# Mutating a nanobody against an Asticcacaulis UPF0033 domain

A phenylalanine on a β-strand is the landmark of this site on the UPF0033 domain-containing protein from Asticcacaulis. Isoleucines and a threonine precede it in the chain, and a helix carrying lysine, proline, histidine and asparagine lies alongside.

Target sequence: MTNLTKYIVDARGHRCPVPTLRLRKRLEETSQGTVVILWVDDPMAKVDVPHFCNKNNYIITSFNFEGDFMTFAVTRSGAD

Starting nanobody: EVQLVESGGGLVQAGGSLRLSCVASGITLADHQIAWYRQPPGNERDWVATISSTGTVYADSVKGRFTVSRDNAKNTLYLQMNSLEPEDTATYYCWDFLAGIWGQGTLVTVSS

This is the structural model for those sequences.
């Protein structure tokens, strides 16, 4: 079974640039093609995370609201 | 003004095919990450696929049946849907992650 907590980056309670920096660190630490889930509650993340992903060629596979926070599922370029 | 306009929805029998279009204005689609989402009746929107400059990824539920393509000259994104099932019934939307803009949606109904 896959350990899903390895792929979750909880950045709730933090503001830019912490959520995107933690996301990048985890993406660099996992194999290419792995989906990493970012949890974030900074209101600016709706804008900041997509721009960060586009600049770094990360592909967003999911964006959701979970009531009090947002989630982004992100993978590195060339993922399947 | 940024706009996304979906079209091509309709009624189709199970096993059939449809191609949806998403025409963009105010942006260049090739420079943006664009997703297809769908909202089944009475449910939340579900992610279907994302196309970026470096690749395309699909939800597991549609892999092998749906294909995303882009015509840069027409600034249009397509969703080719094959082997349609009743569970694919939904309003389909395109979404621009950078602009934060939805289209109005196009309804797809798959009958058994």
């Amino acid at each position: 079974m896959t350990n899903l907590t390895k792929y979750i980056v909880d950045a709730r309670g933090h503001r830019c640039p912490v959520p995107t920096l933690r996301l990048r660190k985890r993406l660099e630490e996992t194999s290419q093609g792995t989906v990493v889930i970012l949890w974030v509650d900074d209101p600016m993340a709706k804008v900041d995370v997509p721009h960060f992903c586009n600049k770094n060629n990360y592909i967003i596979t999911s964006f959701n609201f979970e009531g009090d926070f947002m989630t982004f599922a992100v993978t590195r370029s060339g993922a399947d | 003004e940024v706009q996304l306009v979906e079209s091509g929805g309709g009624l189709v029998q199970a096993g059939g095919s449809l191609r949806l279009s998403c025409v963009a204005s105010g942006i260049t689609l090739a420079d943006h990450q664009i997703a297809w989402y769908r909202q089944p009746p009475g449910n939340e929107r579900d992610w279907v696929a994302t196309i970026s400059s470096t690749g395309t990824v699909y939800a597991d539920s549609v892999k092998g049946r749906f294909t995303v393509s882009r015509d840069n000259a027409k600034n249009t994104l397509y969703l080719q849907m094959n082997s349609l099932e009743p569970e694919d019934t939904a309003t389909y939307y395109c979404w621009d992650f950078l602009a934060g803009i939805w289209g109005q949606g196009t309804l797809v109904t798959v009958s058994s």

All structures and outcomes here are computed, and none has been measured in the lab. Numbering runs sequentially along each chain, without an antibody scheme. Each round mutates the parent sequence, meaning the best design so far.

At the start, binder residues Q33, Y37, W47 and T50 hydrogen-bond to the target backbone between Y58 and F63. The binder's F97 and L98, in CDR3, lean against the target helix.

## Round 1: Q33Y

Binder Q33, in CDR1, hydrogen-bonds to the backbone of target Y58 and I60 and rests against I59. Tyrosine here is predicted to destabilize the complex, so the parent sequence stands. The model cannot place Y33 reliably, which leaves the cause uncertain. A bulky ring probably cannot reproduce the way a glutamine amide both donates and accepts backbone hydrogen bonds.

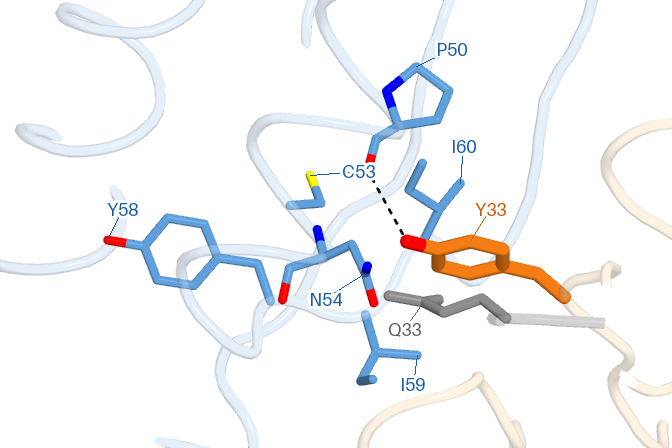
Q33Y, with the old side chain in gray, the new one in orange, and target residues including Y58, I59 and I60 in blue. Dashes in these pictures mark polar contacts in a single prediction; the text goes by what most predictions agree on, which may be fewer bonds.

## Round 2: F97V

In CDR3, binder F97 lies against target P50 and I60, between helix and strand. The change to valine is predicted to destabilize the complex and is dropped. No dependable position emerges for V97, though a side chain this short may well leave the space underfilled.

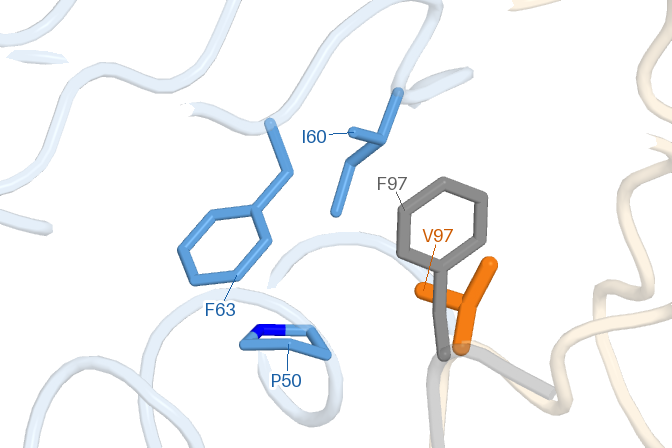
F97V beside target P50, I60 and F63.

## Round 3: G100Y

Binder G100, also in CDR3, has no lasting contact with the target. A large stabilization is predicted for tyrosine, and G100Y enters the parent sequence.

Y100 hydrogen-bonds to the backbone of target K46 and packs against K46 and F63. The gain likely comes from covering nonpolar surface that glycine cannot reach while also anchoring to the backbone. Elsewhere, binder Q33 gains a hydrogen bond to target N54, binder Y37 moves its backbone bond from target F63 to T61, and binder V57 trades target T61 for T75.

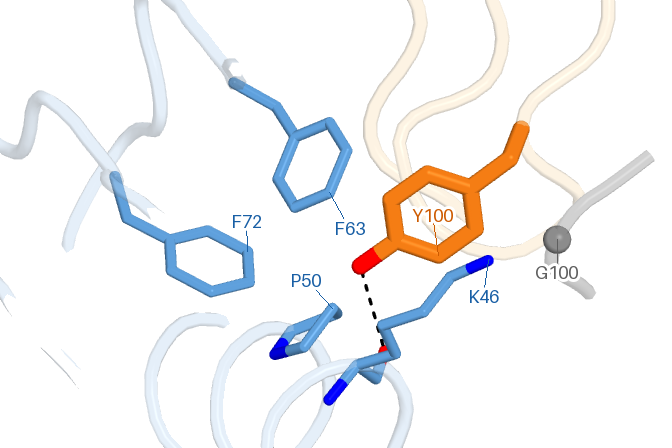
G100Y with target K46, P50, F63 and F72.

## Round 4: S53R

Binder S53 sits in CDR2 without a consistent partner on the target. Arginine is predicted to stabilize the complex and is carried forward. R53 only grazes target N54, K55 and N57. Meanwhile, binder Q33 loses its bond to target N54, and binder T50 and L98 stop packing against target I60 and H51, respectively. These contacts do not explain the gain.

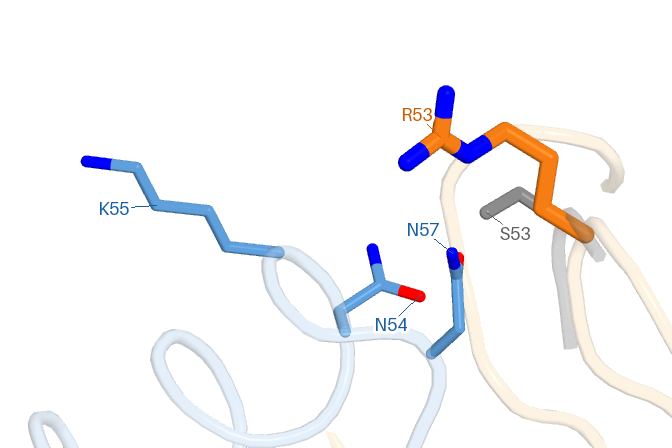
S53R near target N54, K55 and N57.

## Round 5: F97I

In the current parent sequence, binder F97 lies along target I60, T61, S62 and F63. With isoleucine, the prediction is a strongly destabilized complex, so phenylalanine stays. I97 reaches only target P50 and I60, and binder T50 loses its hydrogen bond to the target I60 backbone. Hydrophobicity alone seems insufficient, probably because a branched aliphatic group cannot cover the strand as a flat ring does.

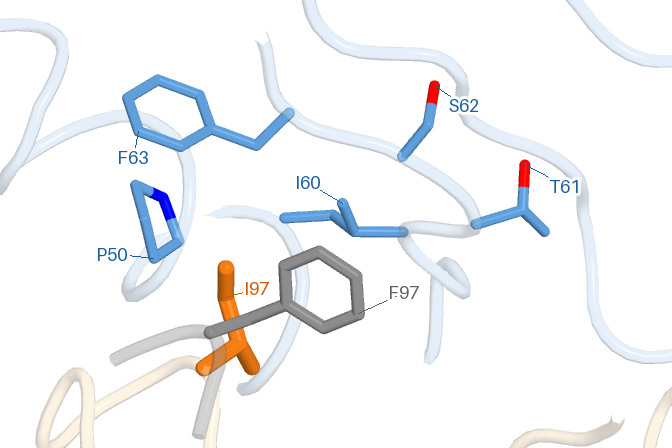
F97I with target P50 and I60 through F63.

## Round 6: S52G+L98F

Binder S52, in CDR2, touches target I59, while binder L98, in CDR3, touches target P50. Together the mutations are predicted to stabilize the complex, and both join the parent sequence.

G52 hardly reaches target I59, whereas F98 spreads across target P50, H51 and N54. Binder Q33 regains its bond to target N54, and binder T54 no longer packs against target N57. Fuller coverage of the helix is a plausible reason, but the credit cannot be divided between the two mutations.

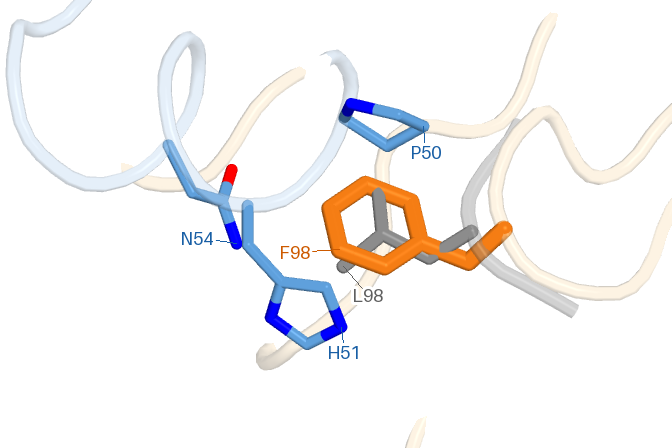
L98F against target P50, H51 and N54.

## Round 7: R53S

Binder R53, now just skimming target N54 and N57, reverts to serine. Predicted stability is essentially unchanged, and the parent sequence keeps arginine. S53 skims the same residues, and binder T54 resumes packing against target N57. Whatever arginine contributes in round 4 is not evident in this background.

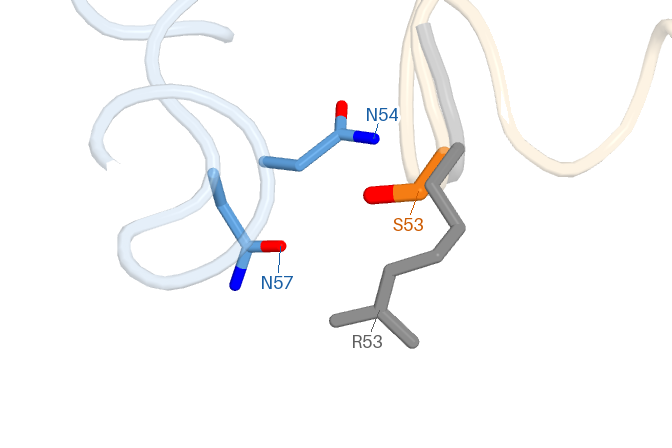
R53S beside target N54 and N57.

## Round 8: T54H

Binder T54, in CDR2, hydrogen-bonds to N57 in a target loop. Histidine is predicted neither to stabilize nor to destabilize the complex, so threonine remains. H54 makes only glancing contact with target N57, while binder R53 settles against target N54. The lost hydrogen bond may be worth little because water can replace it.

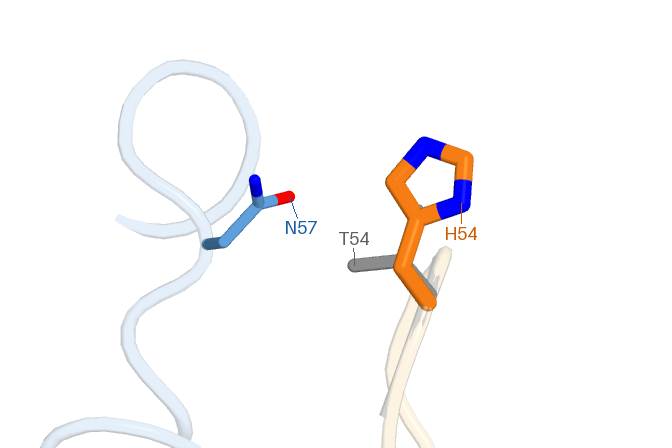
T54H next to target N57.

## Round 9: F98W

Binder F98 covers P50, H51 and N54 on the target helix. Enlarging it to tryptophan is predicted to destabilize the complex severely, and the mutation is discarded. W98 leaves those partners for target V47. Despite some new CDR2 contacts, binder Q33 loses its bond to target N54 and binder F97 comes off target T61. The indole is probably too big for the spot that phenylalanine occupies.

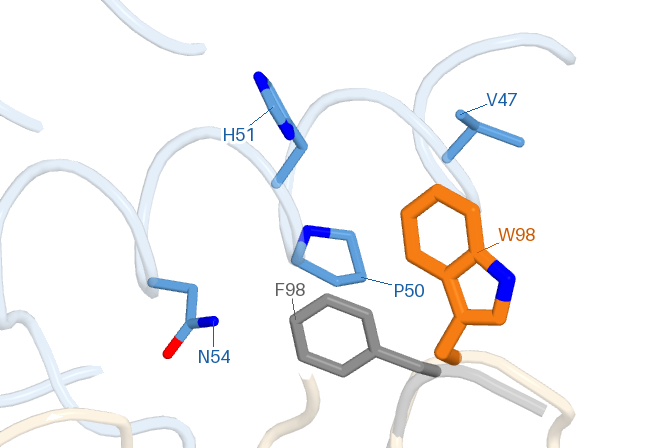
F98W with target V47, P50, H51 and N54.

## Round 10: F98H

Histidine now replaces the same binder phenylalanine over target P50, H51 and N54. The complex is predicted to be about as stable as before, and F98 is retained. H98 holds on to target P50 and N54. Binder Q33 loses its bond to target N54, while binder T54 and V57 pick up target N57 and S77, respectively. A single ring seems to fit here even when it is polar.

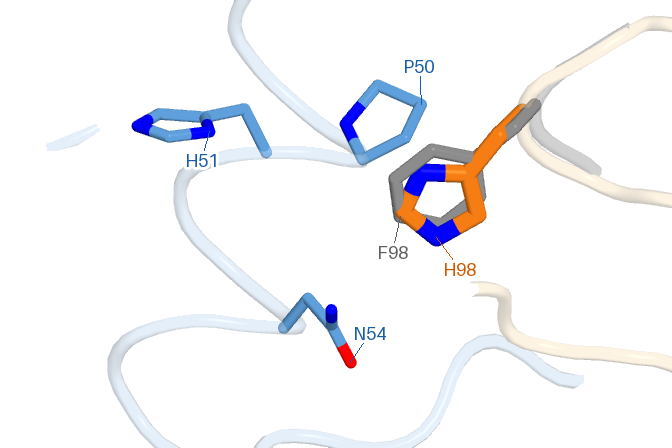
F98H against target P50, H51 and N54.

## Round 11: T50S+Y100D

Binder T50, in CDR2, packs against target I59 and I60 and hydrogen-bonds to the I60 backbone. Binder Y100 contacts target K46 and F63 and bonds to the K46 backbone. This pair is predicted to destabilize the complex greatly, and neither mutation is kept.

S50 preserves the backbone bond but loses the packing. D100 touches target K46 and forms a salt bridge with it, but gives up the backbone bond and target F63. Nearby contacts shift too, with binder W47 replacing Y37 on the target T61 backbone. The salt bridge probably cannot repay the lost nonpolar contact, although either mutation could be mainly responsible.

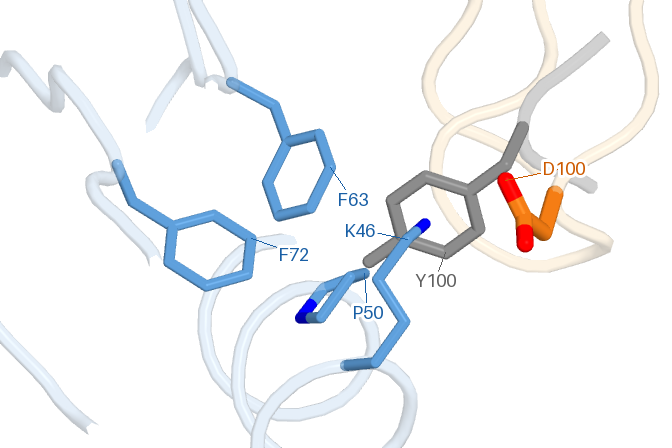
Y100D with target K46, P50, F63 and F72.

## Round 12: V57D

Binder V57, in CDR2, rests on target I59 and T75. Destabilization is predicted for aspartate, so valine stays. D57 touches the same residues, which points to chemistry as the likely cause. A carboxylate pressed against isoleucine sheds water without getting a countercharge in return.

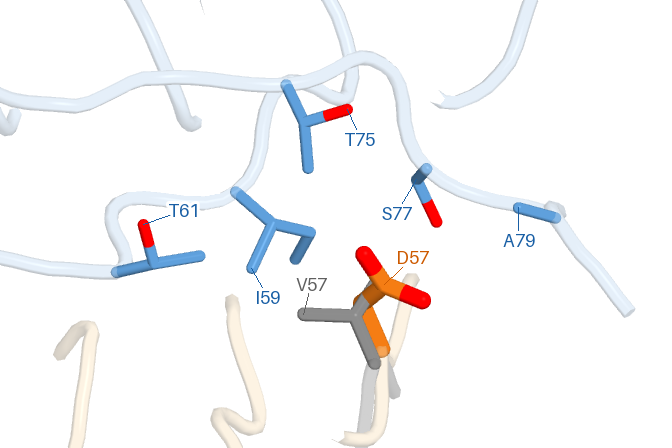
V57D among target I59, T61, T75, S77 and A79.

## Round 13: F97S

The binder's F97 ring, spanning target I60 through F63, gives way to serine. The mutation is predicted to destabilize the complex sharply and is not adopted. S97 scarcely reaches target P50 and I60. Binder W95 and Y100 gain contact with target F63 and P50, respectively, but apparently cannot compensate. As with valine and isoleucine, the missing ring is the likely problem.

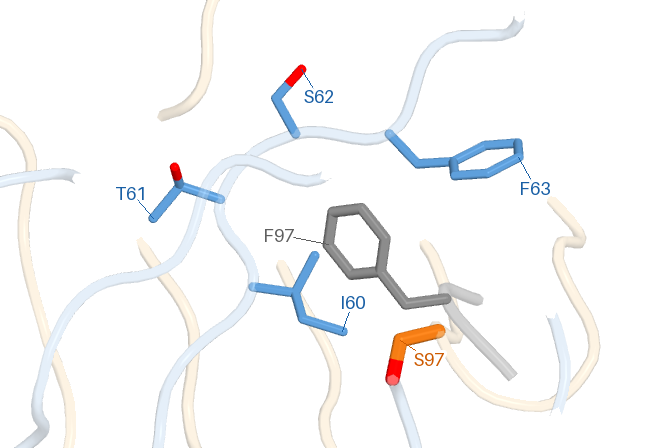
F97S beside target I60, T61, S62 and F63.

## Round 14: G52D

Binder G52 is only faintly in contact with target I59. Aspartate brings a large predicted destabilization, and glycine is kept. D52 presses against target I59, and binder T54 loses its hydrogen bond to target N57. Serine also touches that isoleucine in earlier designs, so the penalty probably comes from charge or extra bulk beside a hydrophobic residue.

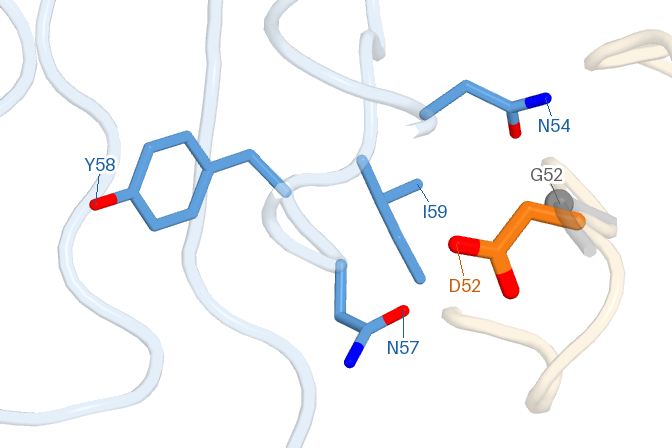
G52D near target N54, N57, Y58 and I59.

## Round 15: T54I

Isoleucine removes the hydroxyl from binder T54, which hydrogen-bonds to target N57. No appreciable change in stability is predicted, and the parent sequence stands. I54 packs against target N57 instead, again suggesting that the hydrogen bond is dispensable.

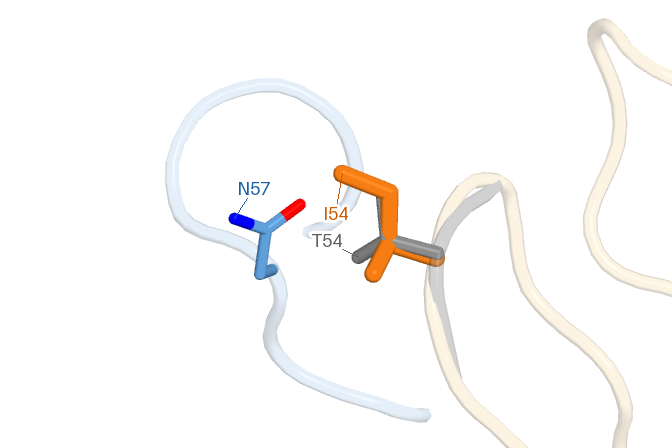
T54I next to target N57.

## Round 16: T54Y

Binder T54, with its bond to target N57, is swapped for the much larger tyrosine. The prediction is neutral, so threonine stays. Y54 lies against target N57. Tolerance of such different side chains suggests a position with room to spare at the rim of the interface.

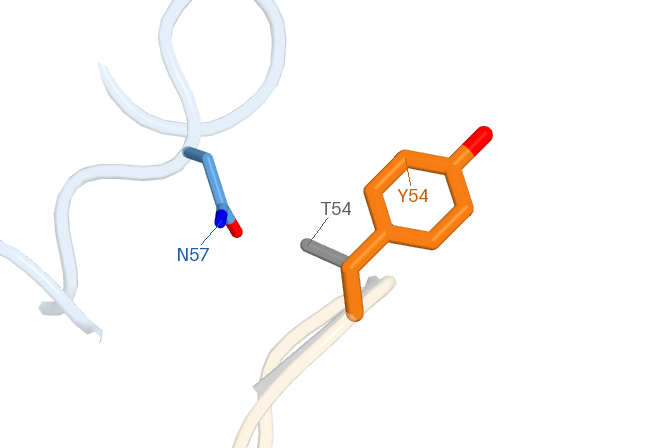
T54Y alongside target N57.

## Round 17: G55R

Binder G55, in CDR2, lightly brushes target I59 and S77. Arginine is predicted to leave stability about where it is, and it is not carried forward. R55 hydrogen-bonds to target S77, forms a salt bridge with target D80 and packs against both. D80 ends the target sequence shown, where mobility and exposure to water may cancel the benefit.

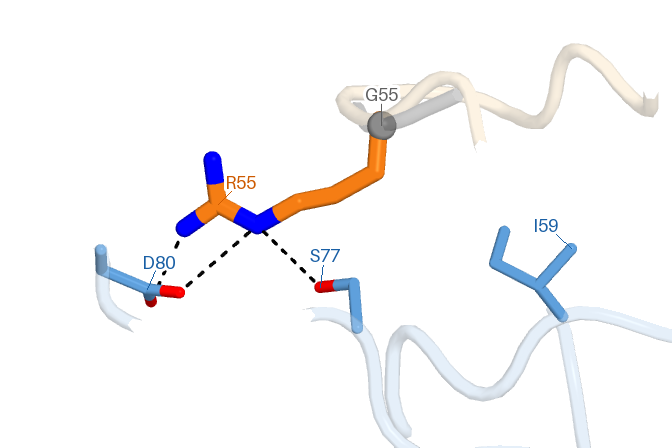
G55R with target I59, S77 and D80.

## The resulting design: S52G+S53R+L98F+G100Y

The best design is the parent sequence from round 6. Relative to the starting nanobody, its mutations together are predicted to stabilize the complex greatly, and its interface is modelled with confidence.

Final sequence: EVQLVESGGGLVQAGGSLRLSCVASGITLADHQIAWYRQPPGNERDWVATIGRTGTVYADSVKGRFTVSRDNAKNTLYLQMNSLEPEDTATYYCWDFFAYIWGQGTLVTVSS

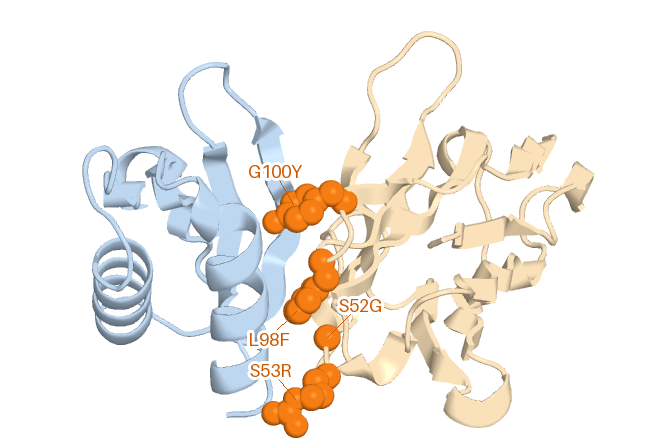
The final complex, with the target in pale blue, the binder in pale orange, and side chains that differ from the start as orange spheres.

## What this target wants from a binder

The predictions favor aromatic CDR3 side chains covering the target's helix and neighboring strand. Binder Y100, against target K46 and F63, gives the largest gain from a single mutation. Binder position 97 prefers phenylalanine to valine, isoleucine or serine. Binder position 98 suits a single ring, phenylalanine or histidine, over target P50 and N54.

Along the strand, the favored binder keeps Q33, Y37 and T50 hydrogen-bonded to the target backbone, although only Q33 is tested alone. Around target I59, it has uncharged residues: glycine at binder position 52 and valine at 57. Binder positions 53, 54 and 55 tolerate the replacements tried in the final background.

The predictions argue against losing the ring at binder position 97, oversizing it at 98, putting tyrosine at 33, or placing aspartate beside target I59. They also give no support to chasing salt bridges, since neither design that gains one is predicted to form a more stable complex.